# Side-chain swaps in a nanobody against a CdiI immunity protein

Our target, a CdiI immunity protein domain-containing protein from Chloroflexota: MDATLTKIQNLERIYIGGFGDDFMDRALDKLMAQQRSEDEISLRVLQADLAELEQRYGIRSDEFAQRYRQGGVGDAADFVEWNALYRMYTKVQNRLSLLQG

Our starting nanobody: QVQLVESGGGLVQAGGSLRLSCGASGTDSPFIRNGWYRQASGKQRELVASIDTKILTLYADSVKGRFTISRDNAKNTVYLQMNSLKPEDTAVYYCKAKSKEDGEKDSYWGQGTQVTVSS

Here is the predicted structure of the unmutated complex.
Amino acid sequence: MDATLTKIQNLERIYIGGFGDDFMDRALDKLMAQQRSEDEISLRVLQADLAELEQRYGIRSDEFAQRYRQGGVGDAADFVEWNALYRMYTKVQNRLSLLQG
Amino acid sequence: QVQLVESGGGLVQAGGSLRLSCGASGTDSPFIRNGWYRQASGKQRELVASIDTKILTLYADSVKGRFTISRDNAKNTVYLQMNSLKPEDTAVYYCKAKSKEDGEKDSYWGQGTQVTVSS
């Protein structure tokens, strides 16, 4: 088991047991805000990169990704990168949604 | 200016391990994303692994569980640990880095390192 995951699980037990405090609350708030800020920057850069490809080829990235999975677009180097960017975009977006609770 | 240099490639028997390194020079800033790609002879280049500024990683299905991407921000270096290598992993491996600047051609590629896995 990951040692960091164990620490997180223990912290959860501390809060469930009623032992949380204001210092721990503030530290967690600051950590979450920092993580959200970093993901917002990453998402903005990914969105810009995707928008350039969408403009270049005249197709939205979600539609491109669907065609790419089905083998419908060929093998240009731009398309490999486009798919990689879109997969990362969806993962960062999902992580950001987990940070906005 | 920015240069990426791969190292750690070579010849290895199936089942073996290699660790690829990608060192960056010409910048003091960490990259917002790093990736490893590979191109086998006669095939198109494919993504192998990608990592953001955090621990968020993405792997090709063919390498999940065998390869691990990691980064050392202090050394401005990205690694690909390749375990349980198969002949199908034979390819030229390229590292790629994306800077924090948006919209411009701020992606950088290394020259590539050959990995050959023999039966």

The site lies on the target's helices. It offers acidic residues (E38, D39, D49, E81), nonpolar ones (I41, V45, L46, A84, L85, M88, V92) and a basic group (R87, K91, R95). The nanobody, numbered sequentially along its chain, meets it with all three CDRs and part of the framework.

Every complex here is a model, and every binding outcome is a prediction drawn from it, not a measurement. We compare each mutant with the working design, the best one so far.

## Y59I

We begin in CDR2, where the backbone of Y59 hydrogen-bonds to the target's R87. With Y59I, predicted binding is about the same. Isoleucine only grazes R87, so that bond seems dispensable. We keep tyrosine.

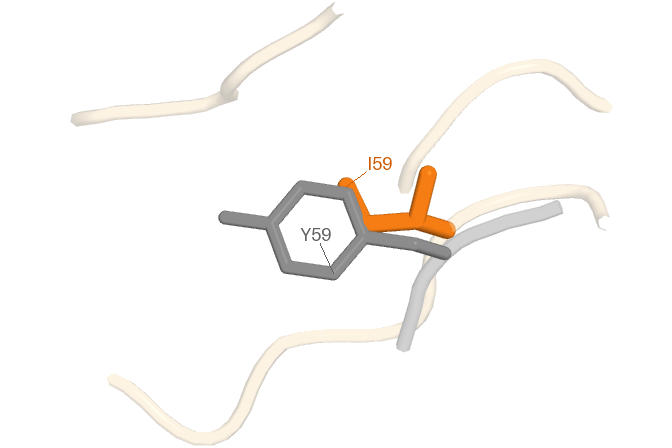
Y59I, with the old side chain gray and the new one orange; target residues, blue in these close-ups, are too distant to appear here. In every panel, a dashed line is a polar contact in that particular model; the description keeps to bonds found in a majority of the models.

## L56I

Nearby, L56 rests against the target's M88, K91, V92 and R95. The L56I mutant outperforms the start in silico and becomes the working design.

Isoleucine keeps K91, V92 and R95 but lets go of M88. The binder's L47 also leaves the target's A84, and Y59 loses its bond. These contacts don't explain the gain, though a side chain branching close to the backbone may steady the loop.

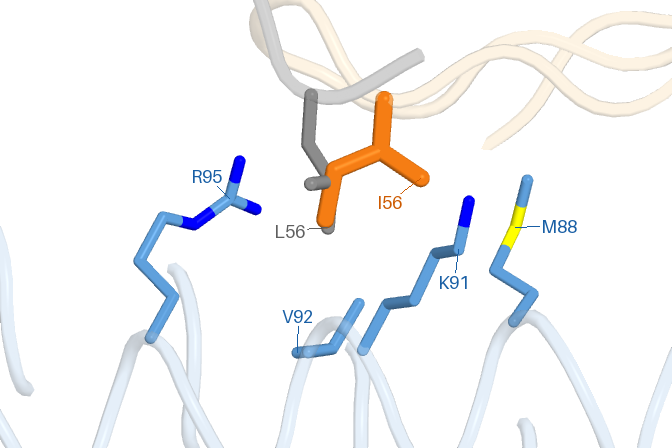
L56I beside the target's M88, K91, V92 and R95.

## I56M

Now I56M replaces that isoleucine, which lies on the target's K91, V92 and R95. Predicted affinity falls, and no reliable pose emerges. Methionine is nonpolar too, but longer and more flexible, so shape probably matters here. I56 stays.

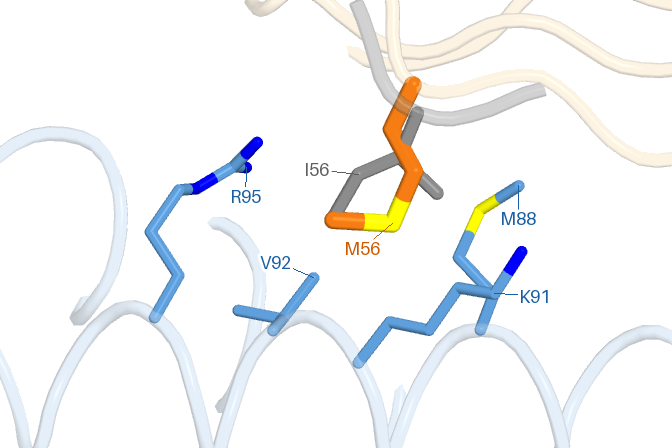
I56M with the target's M88, K91, V92 and R95.

## K96I

In CDR3, K96 forms a salt bridge with the target's E81. The predicted effect of K96I is negative. Isoleucine finds no lasting contact, presumably because a short, uncharged side chain has little to offer a carboxylate. We retain lysine.

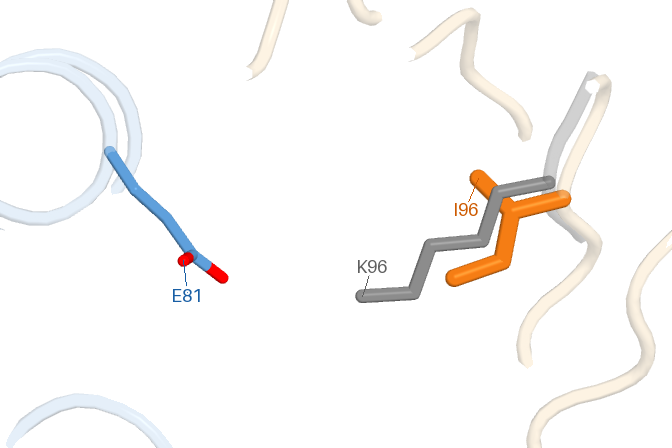
K96I and the target's E81.

## I51Y and L58I

Here are two CDR2 swaps together. I51 just brushes the target's M88, while L58 lies across A84, R87, M88 and K91. The mutant underperforms in silico and is dropped. Its placement is uncertain; the bulky ring or the shifted branch could disturb the loop, and we can't say which.

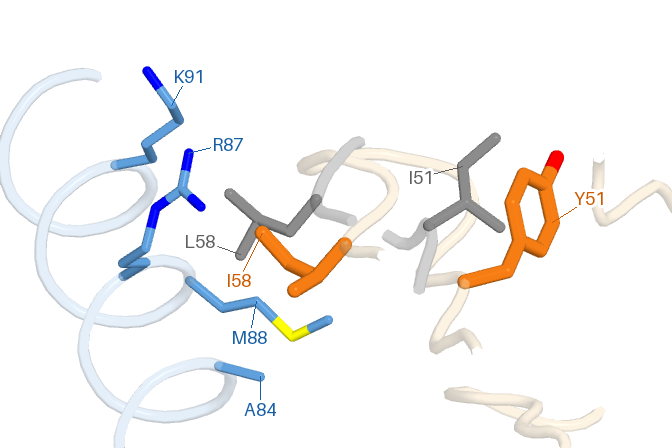
I51Y and L58I near the target's A84, R87, M88 and K91.

## K98Y

K98, in CDR3, leans on the target's V45 and pairs with D49. With K98Y, predicted binding is weaker. Tyrosine still touches V45, but the D49 salt bridge goes, as does the one from the binder's K96 to E81. Packing alone apparently can't replace the charge, so K98 remains.

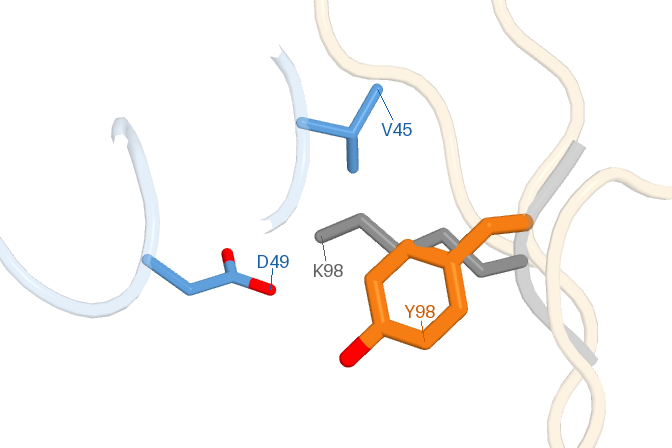
K98Y beside the target's V45 and D49.

## I32V and D52L

I32, in CDR1, touches the target's V45. D52, in CDR2, sits against M88 and forms a salt bridge with R95. When I32V and D52L come together, predicted affinity falls sharply, and the model settles on no trustworthy pose. Trimming a nonpolar contact and removing a charge could both contribute. We keep neither.

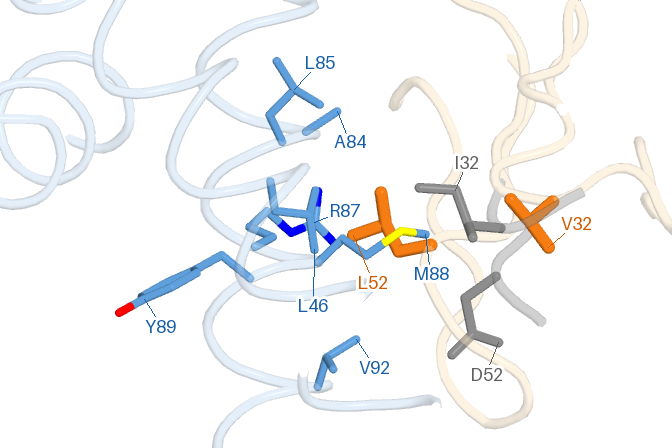
I32V and D52L laid onto the earlier design's pose, near target residues including L46, L85, M88 and V92.

## R33N and K54Y

R33, in CDR1, pairs with the target's D49 and touches L46 and M88. K54, in CDR2, hydrogen-bonds to Q35, pairs with D39 and lies against the similarly charged R95.

With R33N and K54Y, predicted binding is much weaker, and we discard the mutant. There is no dependable pose to inspect. Losing both salt bridges is a plausible cause, but the blame can't be divided.

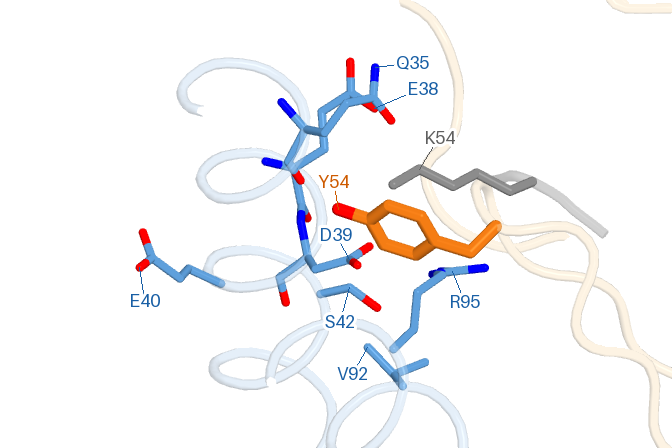
K54Y, with the mutant laid onto the earlier design's pose, near target residues including Q35, D39 and R95.

## D52L and K54G

This pair replaces D52, partner of the target's M88 and R95, and K54, which reaches Q35, D39 and R95. The predicted effect is strongly negative, again without a credible pose. The loop loses two polar side chains, and glycine may loosen it. D52L appears in two poor mutants now, though never alone. We move on without either swap.

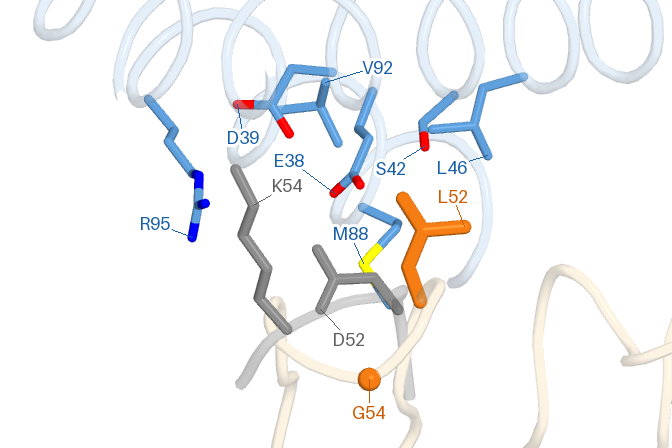
D52L and K54G among target residues including D39, M88 and R95.

## K98R and E104F

Back in CDR3, K98 holds the target's V45 and D49, while E104 only skims V45, A48 and D49. With K98R and E104F, predicted affinity is essentially unchanged, so the working design stands.

Arginine preserves both the packing and the salt bridge, phenylalanine finds no stable partner, and the binder's I56 picks up the target's M88. Either positive side chain seems to serve at 98.

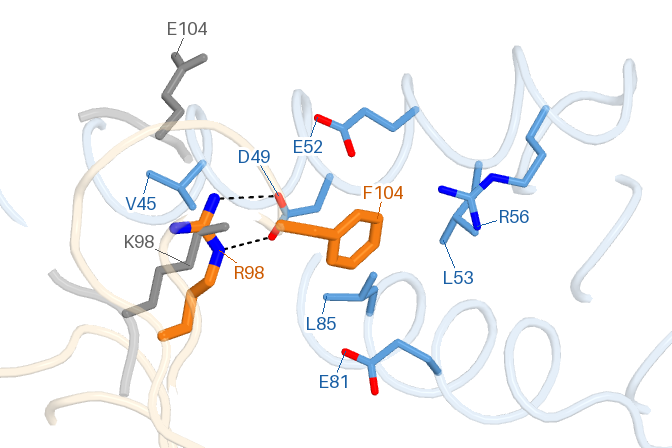
K98R and E104F with target residues including V45, D49 and E81.

## I32L and I51V

These two swaps are chemically conservative. I32 contacts the target's V45, and I51 hardly reaches M88. The mutant underperforms in silico and is set aside. With its pose unresolved, contacts offer no explanation, though even similar side chains can change how a loop sits.

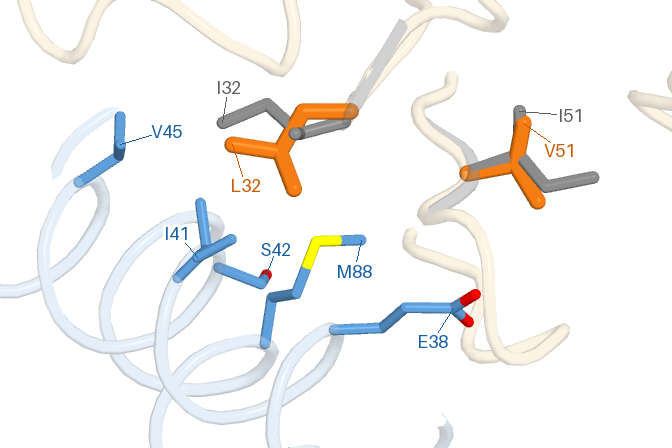
I32L and I51V laid onto the earlier design's pose, near target residues including I41, V45 and M88.

## I32P and D52N

Again we change I32, on the target's V45, and D52, on M88 and R95. With I32P and D52N, predicted binding holds about level. Yet the nanobody takes a different pose, in which neither new residue keeps a contact. That tells us little about their fit in the original arrangement, and we keep the working design.

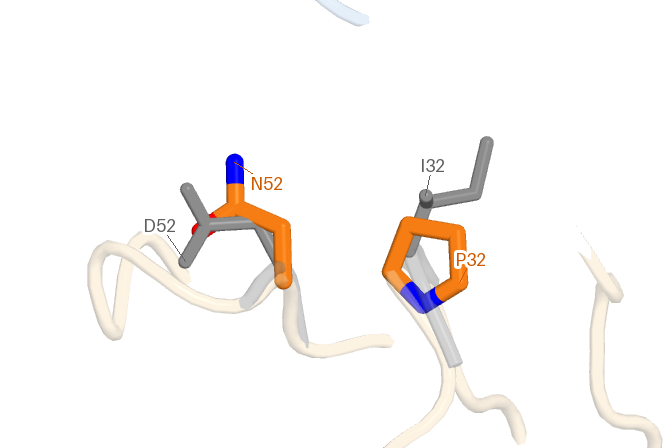
I32P and D52N, with the old binder laid onto the new pose and no target residue near enough to draw.

## D52M

D52M changes only the aspartate that touches the target's M88 and pairs with R95. Predicted affinity falls, so D52 stays.

Methionine packs against S42, L46 and M88, and the binder's T57 gains a backbone bond to K91. But the R95 salt bridge disappears, the binder's K54 loses Q35 and D39, and its R33 loses M88. The added packing probably doesn't repay the disrupted polar contacts.

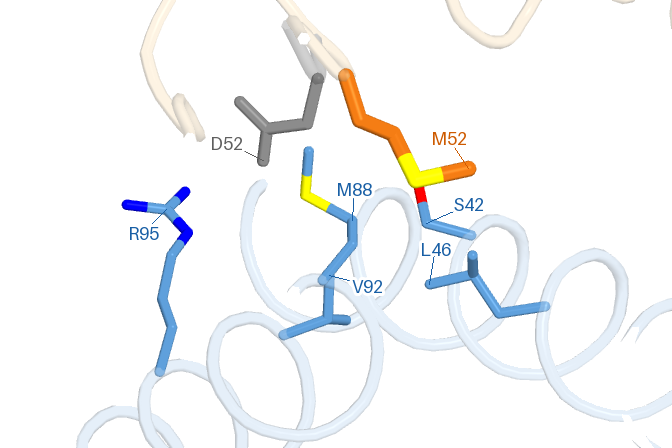
D52M amid the target's S42, L46, M88, V92 and R95.

## I56S and K96G

I56 covers the target's K91, V92 and R95, and K96 pairs with E81. With I56S and K96G, the mutant underperforms by a wide margin in silico and is dropped. No convincing pose remains. Each position has already proved sensitive alone, so removing both the packing and the charge likely compounds the damage.

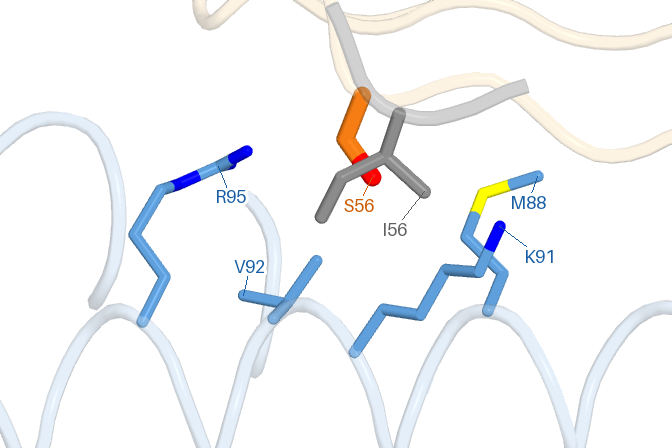
I56S facing the target's M88, K91, V92 and R95.

## T57E

T57, in CDR2, makes only glancing contact with the target's K91. The predicted effect of T57E is neutral. Glutamate makes no persistent contact, perhaps because it points away from the lysine. We leave threonine in place.

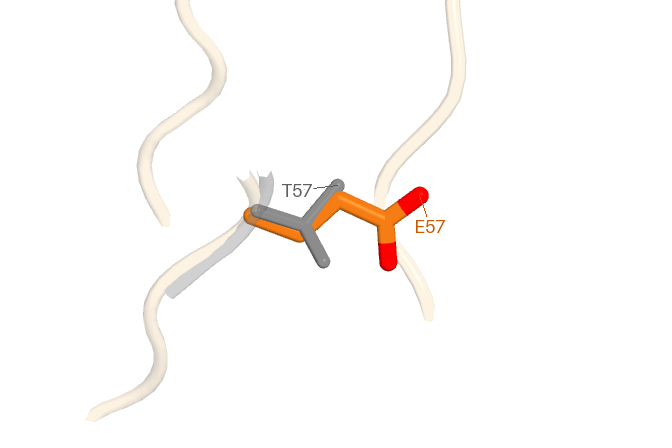
T57E, with no target residue close enough to show.

## R33Y

Now R33Y alone replaces the arginine that pairs with the target's D49 and touches L46 and M88. Predicted binding is weaker, and we keep R33.

Tyrosine packs on L46, L85 and M88 and hydrogen-bonds to E81. The binder's K64 even moves away from the like-charged R87 of the target. All this apparently fails to make up for the lost D49 salt bridge.

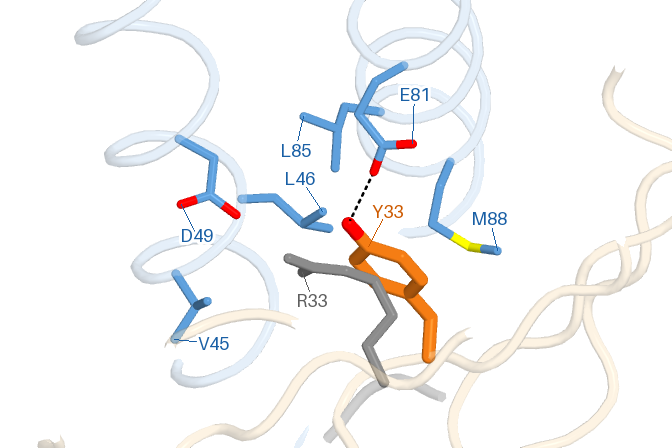
R33Y with target residues including L46, D49, E81, L85 and M88.

## K54D and L58E

K54 bonds with the target's Q35 and D39 but sits close to the positive R95. L58 spans A84, R87, M88 and K91. With K54D and L58E, predicted affinity rises sharply, and this becomes the working design.

E58 still packs on A84, R87 and M88, and adds salt bridges to R87 and K91. D54 has no steady contact. Elsewhere, the binder's R33 trades L46 for L85, its L47 reaches E81, its S50 reaches M88, and its D52 gives up the R95 salt bridge.

Glutamate plausibly suits 58 because its stem can pack while its tip meets the basic residues. Removing lysine from beside R95 may help too, but neither swap is tested alone.

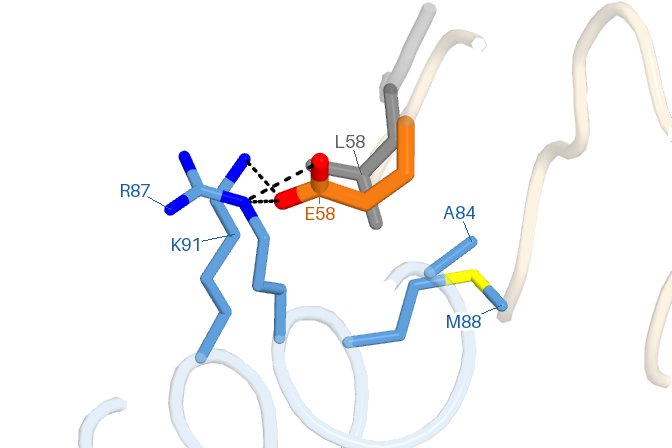
L58E against the target's A84, R87, M88 and K91.

## I55G

I55, in CDR2, scarcely touches the target's R95. With I55G, the predicted effect is strongly negative, and isoleucine stays.

Glycine holds no contact, and its neighbors rearrange. The binder's D52 exchanges a hydrogen bond to S42 for a salt bridge to R95, T53 loses its bond to R95, and D54 gains one to Q35. Its R33 returns from L85 to L46. I55 may matter by shaping the loop, which flexible glycine would do poorly.

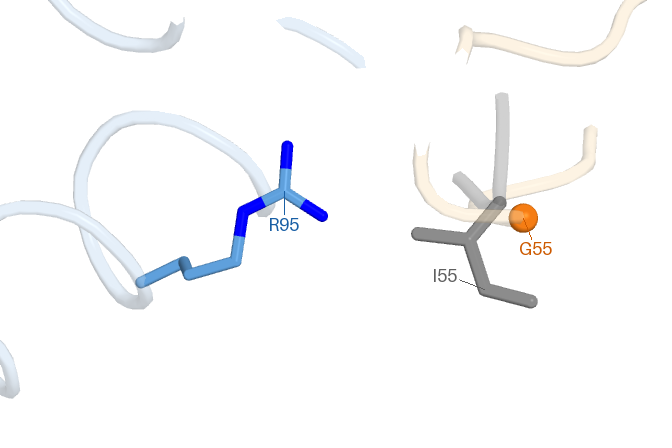
I55G near the target's R95.

## R33Y again

In the current working design, R33 pairs with the target's D49 and packs on L85 and M88. This time, R33Y makes predicted binding much weaker, so arginine remains.

Tyrosine keeps L85 and M88 but loses D49. The binder's D54 gains a salt bridge to R95, while its I32, S50 and D52 lose I41, M88 and S42, respectively. Both backgrounds suggest that the positive charge matters here.

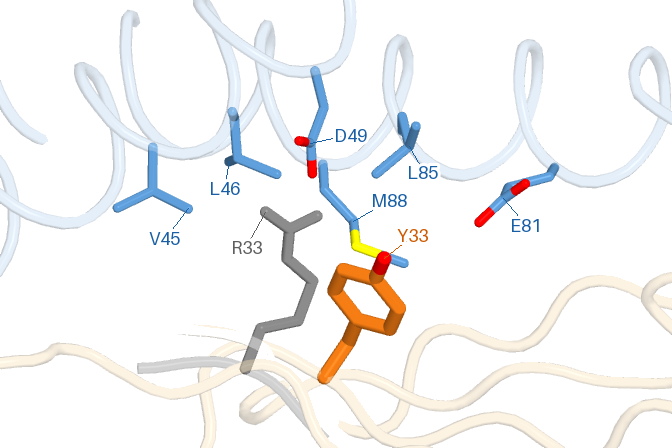
R33Y with target residues including D49, L85 and M88.

## The resulting nanobody

The best design overall carries K54D, L56I and L58E: QVQLVESGGGLVQAGGSLRLSCGASGTDSPFIRNGWYRQASGKQRELVASIDTDIITEYADSVKGRFTISRDNAKNTVYLQMNSLKPEDTAVYYCKAKSKEDGEKDSYWGQGTQVTVSS

It far outperforms the start in silico, with moderate confidence in the modeled interface.

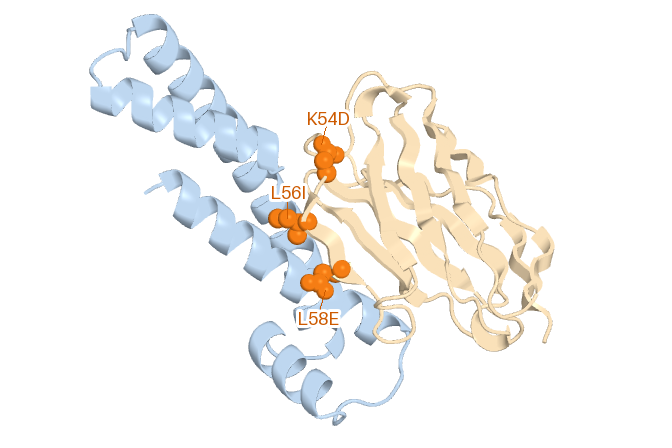
The final complex, with the target pale blue, the binder pale orange and the side chains changed from the start as orange spheres.

## What this target wants

The predictions favor matching charge on both sides of the site. Toward the acidic residues, they favor arginine at binder position 33 and lysine or arginine at 98, both facing D49, and lysine at 96 facing E81. Toward the basic R87 and K91, they favor glutamate at 58, together with aspartate at 54.

Packing and loop shape appear to supply the rest. Isoleucine is preferred at 56, over the target's M88, K91, V92 and R95, and is worth keeping at 55 despite its scant contact. The binder's I32 on I41, S42 and V45, and its D52 bonded to S42, also belong to the favored arrangement.

The models argue against trading the charges at 33, 52, 96 or 98 for nonpolar or aromatic side chains, against methionine at 56, and against glycine at 55. Positions 57 and 59 tolerate the swaps tried, with no predicted gain.